# Nanobody design against a Stenotrophomonas Arc family DNA-binding protein

Target, an Arc family DNA-binding protein from Stenotrophomonas: MTADAPHFKIRLPRTLKAKLDQASRLSGLSITAEIVYRLEDSFASIETKMLEHRFDELDTVNREIDDLQAFIDKGDADKQAIENARTQLQSLQRWHELLIDQVSHLTMEVSKQQEQSPPKRASRK

Starting nanobody (VHH), numbered sequentially along its chain: QVQLQESGGGLVQAGGSLRLSCAASGSISRFYVMTWYRQAPGKQREWVATMDFRGKTYYASSVEGRFTLSRDNAKNTVYLQMNSLKPEDTAVYYCNLQDKILQYWGQGTQVTVSS

The predicted pose of the binder on its target:
Amino acid sequence: MTADAPHFKIRLPRTLKAKLDQASRLSGLSITAEIVYRLEDSFASIETKMLEHRFDELDTVNREIDDLQAFIDKGDADKQAIENARTQLQSLQRWHELLIDQVSHLTMEVSKQQEQSPPKRASRK
Amino acid sequence: QVQLQESGGGLVQAGGSLRLSCAASGSISRFYVMTWYRQAPGKQREWVATMDFRGKTYYASSVEGRFTLSRDNAKNTVYLQMNSLKPEDTAVYYCNLQDKILQYWGQGTQVTVSS
Repeated sequence: MTADAPHFKIRLPRTLKAKLDQASRLSGLSITAEIVYRLEDSFASIETKMLEHRFDELDTVNREIDDLQAFIDKGDADKQAIENARTQLQSLQRWHELLIDQVSHLTMEVSKQQEQSPPKRASRK
Repeated sequence: QVQLQESGGGLVQAGGSLRLSCAASGSISRFYVMTWYRQAPGKQREWVATMDFRGKTYYASSVEGRFTLSRDNAKNTVYLQMNSLKPEDTAVYYCNLQDKILQYWGQGTQVTVSS
């Protein structure tokens, strides 16, 4: 929070406050940072949210590709298990290519939203 | 509001290297993603590479293996190391910094790769 950030007071339902406390402990962010993050997320464009999901999917697919490649390279499993792993690897590699294409498209869509961002000057005074 | 300044562009021969810098006027540790785009004359802007808030990096197929993103949070700067440069890498390179609502752009830095 910057030194110039406005302050306001709100009352939160008890259960919502408990959820924010738990989120703060798990993330390591302050309670204020958790609130700000979640409010910003609620205003994010659909394309920005889709891009986030695509990066999460890429991270998962990359990890699975690495794991399958290591399994194949070790080579001490039976022949059928290795063949099954090669087939799954091919499917994940095709999926990875599709995800990269979607990221390219979504980043361009998000970049077009620059003209719809809040004014560059925060206030006119 | 965060201001971004790109630097490090210039003229380089094919096969050479350049390191682009994107310096922010404020902390970069809270931003969700940092992205480099490029735009060659007469072409649409294209995605080059992204670093997410965890520090994971993602690259367009055309630059994978040749370009590397890194950051220095103490200097509020993101770097794009460009190796094995090709004439088709010639473009204006733009840095984009995003929280989930707002985007900030630099003015761009020219990279020219001669054959």

All structures and effects on binding described here were predicted by a computer model rather than measured.

## CDR3 and the neighboring loops

The first design, Q98F/K100G, changed two CDR3 residues of the starting nanobody, which served as the baseline. Gln98 grazed the target's Thr48 and Val110. Lys100 formed salt bridges with target Asp41 and Glu52, hydrogen-bonded to target Tyr37 and lay against Glu40. The pair was computed to be unfavorable. The model could not place the nanobody reliably, and either change could have been responsible.

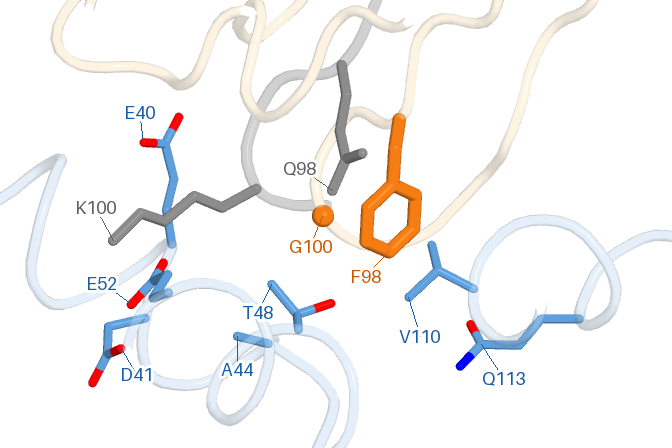
Q98F/K100G, with old side chains in gray, new ones in orange and target residues, including Asp41, Thr48, Glu52 and Val110, in blue. Here and below, any dashes link polar atoms that lie close in one sampled model; the text follows the consensus of the predictions, so the two can differ.

N96S/Y104L replaced Asn96 and Tyr104 in CDR3, neither of which kept a steady contact with the target. By the model, this design was less likely to bind. Its placement was uncertain, and the contacts offered no explanation, although residues outside an interface can help shape a loop.

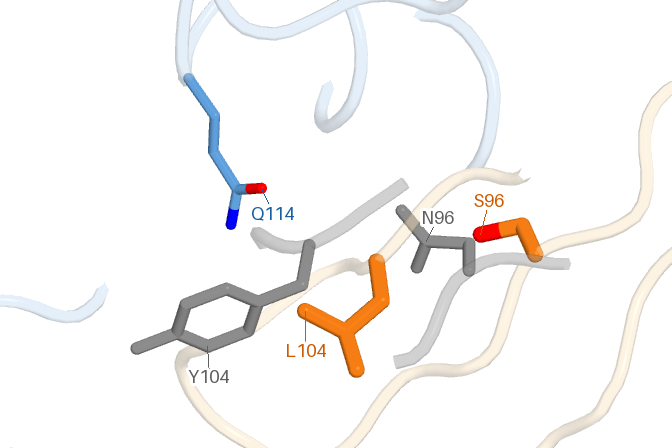
N96S/Y104L, shown with target Gln114.

K100T exchanged Lys100, with its salt bridges to target Asp41 and Glu52, for a short, uncharged polar residue. The computed effect was about neutral, and the baseline was kept. The nanobody docked differently, with Thr100 against target Leu58 and Asp59 and hydrogen-bonded to the latter. Similar outcomes could thus conceal different interfaces.

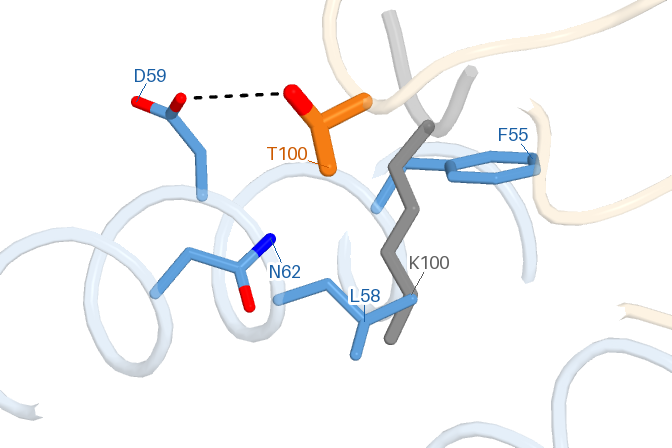
K100T near target Phe55, Leu58, Asp59 and Asn62, with the old binder laid onto the new pose.

Next came Y58R/I101S. Tyr58 in CDR2 rested on the target's Phe55 and Leu58, while Ile101 in CDR3 met its Glu40 and Phe43. The model judged the changes unfavorable. No dependable binding mode emerged, perhaps because two side chains that covered hydrophobic target surface had become polar at once.

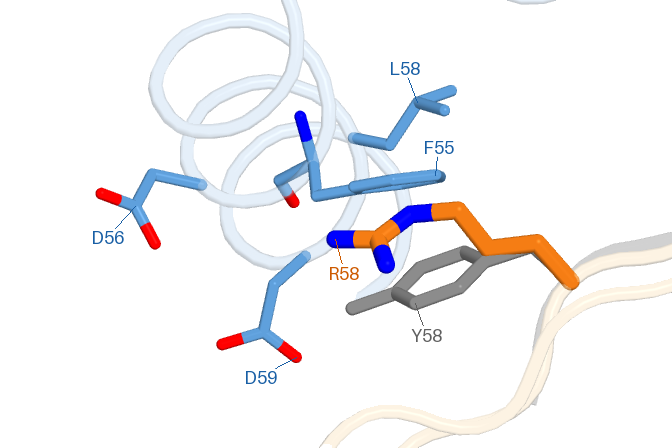
Y58R near target Phe55, Leu58 and Asp59, with the variant laid onto the earlier design's pose.

In N96T/L102Y, the CDR3 residues replaced were Asn96 and Leu102, both without lasting target contacts. The result was less likely to bind than the baseline, according to the model, which found no convincing placement. Lost contacts could not account for this. Both designs that altered Asn96 had fared poorly, but each carried a second change.

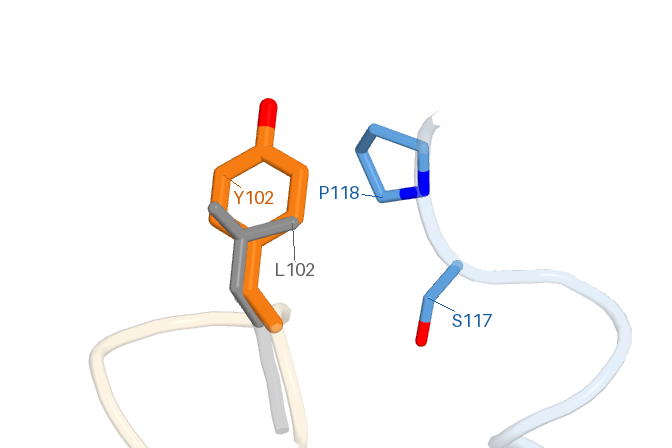
L102Y near target Ser117 and Pro118, with the variant laid onto the earlier design's pose.

K100G alone removed the side chain that reached the target's Tyr37, Glu40, Asp41 and Glu52. This was computed to be unfavorable, and the docking became uncertain. Unlike threonine, glycine has no side chain for hydrogen bonding, and it also loosens the backbone. Either effect might have been enough to explain the result of Q98F/K100G.

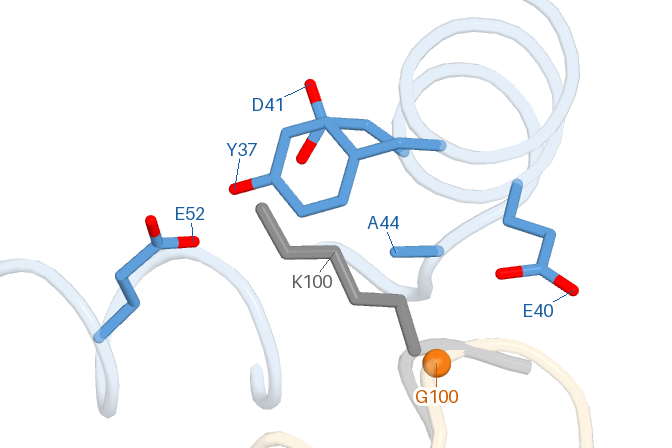
K100G near target Tyr37, Glu40, Asp41 and Glu52, with the variant laid onto the earlier design's pose.

K100Y put an aromatic ring in place of the same lysine and its salt bridges. Binding became less likely, by the model, and again no orientation could be trusted. Tyrosine has a hydroxyl group, as threonine does, but its rigid bulk may have suited this acidic patch poorly.

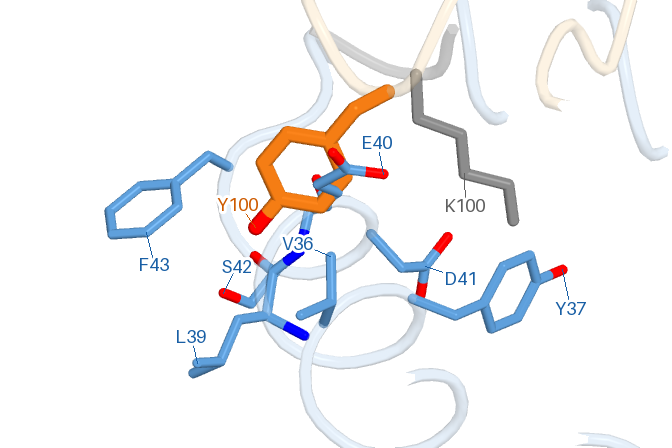
K100Y near target Tyr37, Glu40, Asp41 and Phe43, with the variant laid onto the earlier design's pose.

Y32N/K100G combined the removal of Lys100 with a change to Tyr32 in CDR1, so both residues in contact with target Glu52 were replaced. The computed effect was unfavorable, with no well-defined complex. Since K100G had done the same alone, the design revealed little about Asn32.

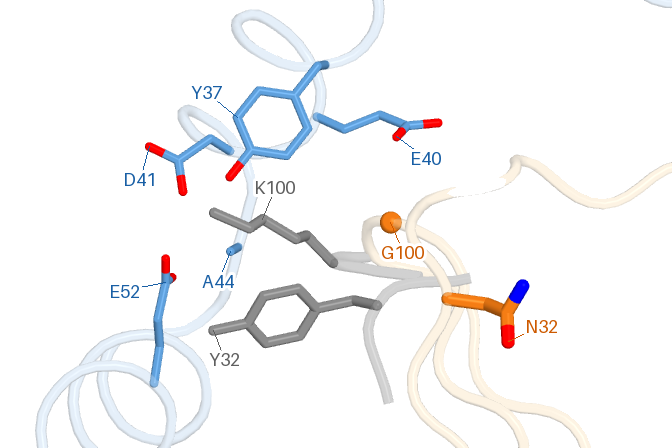
Y32N/K100G near target Tyr37, Asp41 and Glu52, with the variant laid onto the earlier design's pose.

D99E lengthened CDR3's Asp99, whose negative charge sat close to that of target Glu40. The model suggested that this was probably unfavorable. It gave no reliable geometry from which to read a cause, though the change did leave the potentially repulsive charge in place.

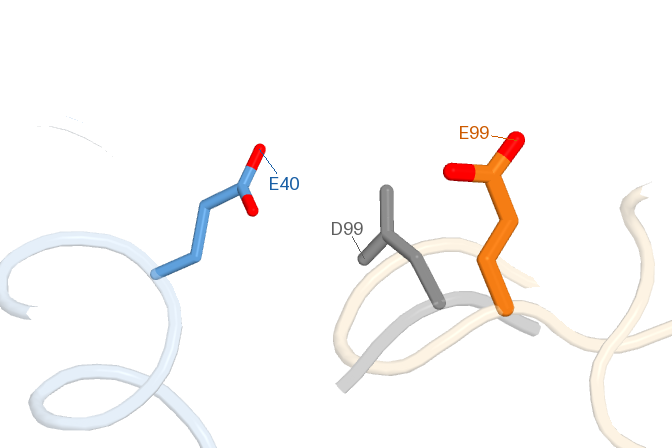
D99E, shown with target Glu40.

## The surface around target Thr48 and Phe55

Q98F by itself replaced the glutamine that only brushed target Thr48 and Val110. It was computed to be strongly favorable and became the new baseline. The nanobody shifted, Phe98 packed against both residues, and Lys56 in CDR2 gained packing with target Asp59. The ring probably covered the methyl groups of threonine and valine better than a polar amide could. In the first design, K100G had evidently masked this benefit.

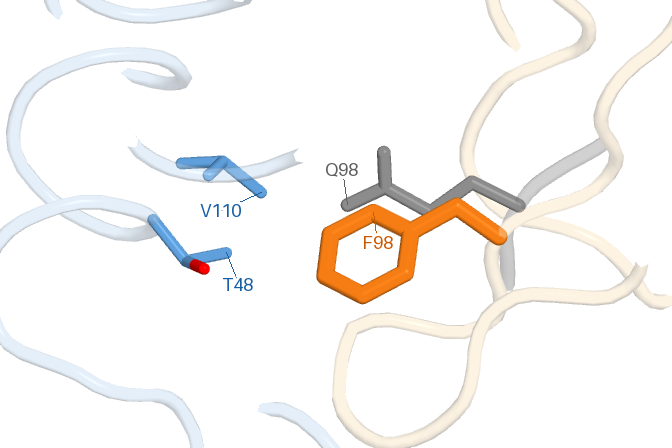
Q98F, shown with target Thr48 and Val110.

V33F/D52T was built on the Phe98 baseline. Val33 in CDR1 made only a glancing contact with target Phe55, and Asp52 in CDR2 had no consistent partner. By the model, this design was more likely to bind, and both changes were carried forward.

Phe33 and Thr52 now both lay against target Phe55. As the nanobody shifted, its Tyr32 reached target Tyr37 and its Tyr58 hydrogen-bonded to target Asp59. Some contacts were lost, including a salt bridge from binder Arg54 to target Asp56 and the packing of binder Trp47 on target Ile100. Better coverage of the Phe55 ring, or one less negative charge near an acidic surface, may have outweighed those losses, but the two changes could not be credited separately.

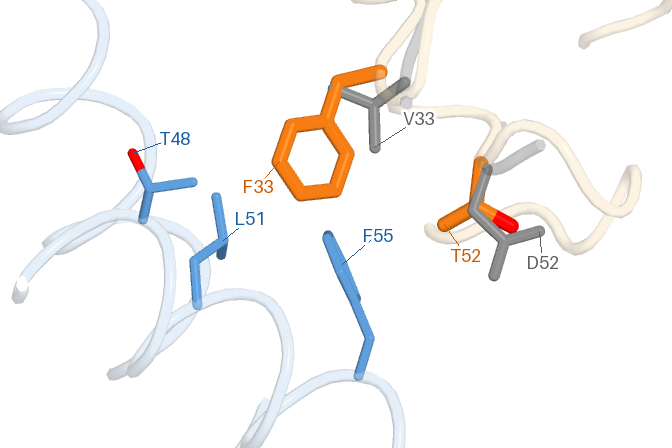
V33F/D52T, shown with target Thr48, Leu51 and Phe55.

## CDR1, CDR3 and the target helix around Val36 and Glu40

R30Y/K100T followed. Arg30 in CDR1 had no stable target contact, while Lys100 now lay against target Glu40 and Ala44 and still formed salt bridges with Asp41 and Glu52. The combination was computed to be favorable and became the baseline.

In a shifted pose, Tyr30 covered the target's Thr32, Ala33 and Val36, small side chains well suited to a flat ring. Thr100 packed on target Glu40 and Ala44 and hydrogen-bonded to both the side chain and backbone of Glu40. Binder Tyr32 gained a hydrogen bond to target Asp41 and contact with Thr48, while binder Ile101 left Glu40. The added packing and hydrogen bonds plausibly made up for the salt bridges. K100T had been neutral alone, but in another design and pose, so its share remained unknown.

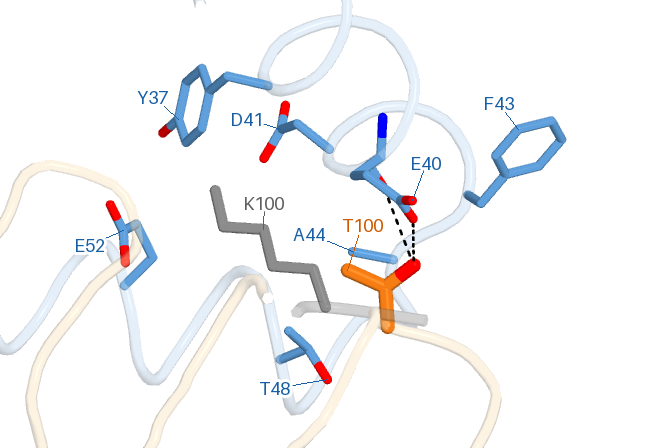
K100T, shown with target residues including Glu40, Asp41, Ala44 and Glu52.

## Aromatic contacts across the interface

F33W/D99E enlarged Phe33, which sat on target Thr48, Leu51 and Phe55, and lengthened Asp99 beside target Glu40. The model found this design much less likely to bind. Trp33 kept those partners and added Glu52, and Glu99 no longer stayed near Glu40. However, binder Thr52 lost target Phe55, and binder Phe53 lost target Ala33 and Tyr37. The larger ring may have displaced CDR2, though D99E, probably unfavorable alone, could also have contributed.

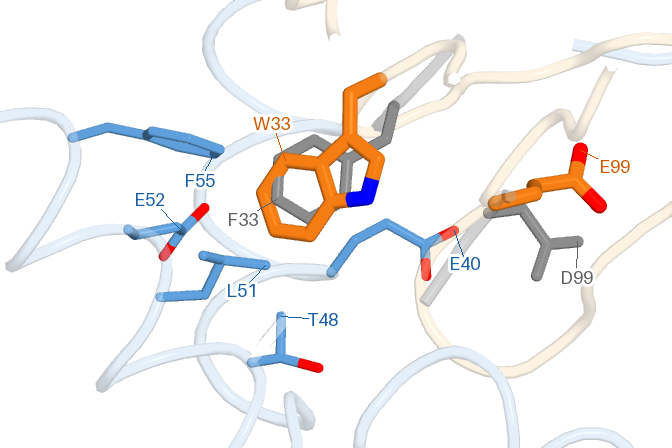
F33W/D99E, shown with target Glu40, Thr48, Leu51, Glu52 and Phe55.

Y58W/T100W introduced two tryptophans. Tyr58 had packed on target Phe55, Leu58 and Asp59, hydrogen-bonding to the last, and Thr100 had held target Glu40. The computed effect was strongly unfavorable.

The nanobody moved, and Trp58 hydrogen-bonded to target Asp56 and the backbone of Phe55 while losing Leu58. Trp100 lay on target Tyr37, Glu40 and Asp41 without threonine's hydrogen bonds. Binder Trp47 gained packing, but binder Tyr32, Phe33 and Tyr37 each lost some. The bulky rings may have forced a poorer overall fit, which would agree with the earlier result for K100Y.

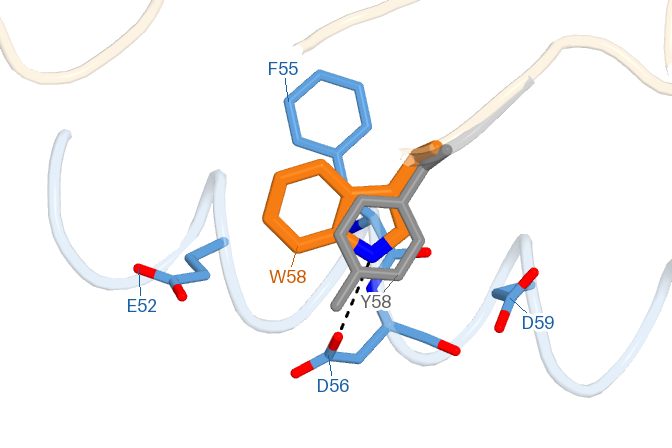
Y58W near target Glu52, Phe55, Asp56 and Asp59, with the old binder laid onto the new pose.

Y30R/F98I replaced Tyr30, on target Thr32, Ala33 and Val36, together with Phe98, on target Val110. Binding was far less likely, by the model. Arg30 found no steady partner, and Ile98 only skimmed target Val110 and Gln114. New hydrogen bonds from binder Tyr32 to target Glu52 and from binder Gln103 to the backbone of target Ser111 did not compensate. The loss of both aromatic contacts was the likely cause, although their separate costs were unresolved.

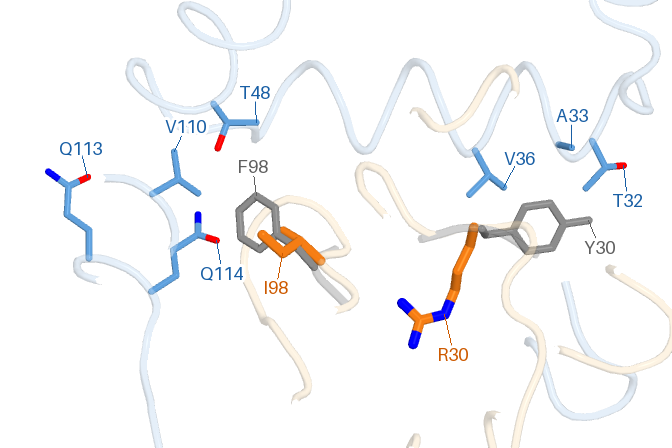
Y30R/F98I, shown with target residues including Thr32, Ala33, Val36 and Val110.

Y32F/T52V removed two hydroxyl groups. Tyr32 touched target Tyr37, Asp41 and Thr48 and hydrogen-bonded to Asp41, while Thr52 rested on target Phe55. The model saw essentially no difference, so the baseline stayed. Phe32 lost the hydrogen bond but added packing on target Glu40 and Glu52, and Val52 kept its contact with Phe55. Shape seemed to matter more than the hydroxyls, though opposing effects might have canceled.

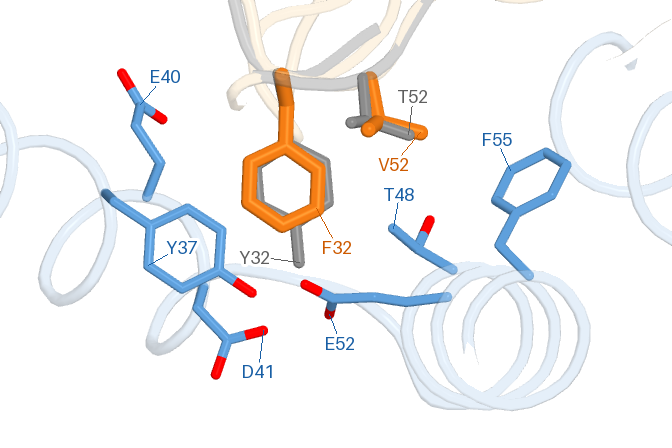
Y32F/T52V, shown with target Tyr37, Glu40, Asp41, Thr48, Glu52 and Phe55.

## What the target wants from a binder

The best design carried R30Y/V33F/D52T/Q98F/K100T. By the model, it was far more likely to bind than the starting nanobody, and its interface was predicted with confidence.

Final nanobody: QVQLQESGGGLVQAGGSLRLSCAASGSISYFYFMTWYRQAPGKQREWVATMTFRGKTYYASSVEGRFTLSRDNAKNTVYLQMNSLKPEDTAVYYCNLFDTILQYWGQGTQVTVSS

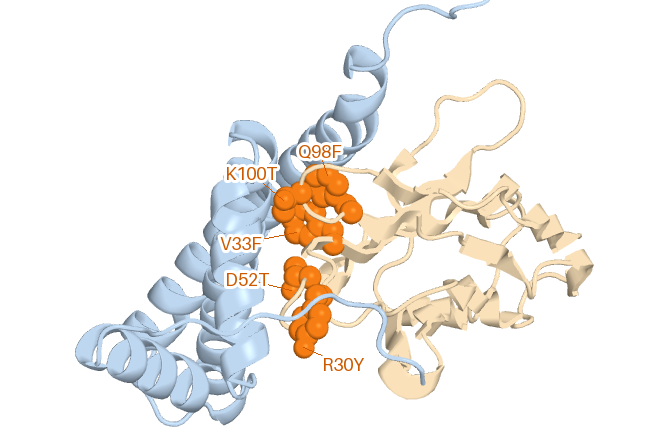
The final complex, with the target in pale blue, the binder in pale orange and side chains that differ from the start as orange spheres.

The predictions favored aromatic rings on the nonpolar patches of the target's helices. The clearest case was binder Phe98 against target Val110, the only change shown to be favorable alone. Tyr30 on target Thr32, Ala33 and Val36, and Phe33 on target Thr48, Leu51 and Phe55, each arrived in a favorable pair. Binder Thr50, Thr52 and Tyr58 also surrounded target Phe55. Threonine or valine appeared acceptable at binder position 52, as did tyrosine or phenylalanine at 32.

Near the target's acidic Glu40 and Asp41, the model accepted lysine or threonine at binder position 100, with threonine in the best design. Binder Arg54 and Lys56 supplied salt bridges to target Glu34 and Asp59. Framework residues Tyr37, Arg45, Trp47 and Trp105 covered the target helix from Val103 to Ser111, although they were never varied.

The predictions argued against glycine or tyrosine at binder position 100 and, less firmly, glutamate at 99. They also disfavored paired changes that altered Asn96, made positions 58 and 101 more polar, removed the rings at 30 and 98, or placed tryptophan at 33, 58 or 100. Overall, they favored rings that filled loose contacts while leaving their neighbors in place.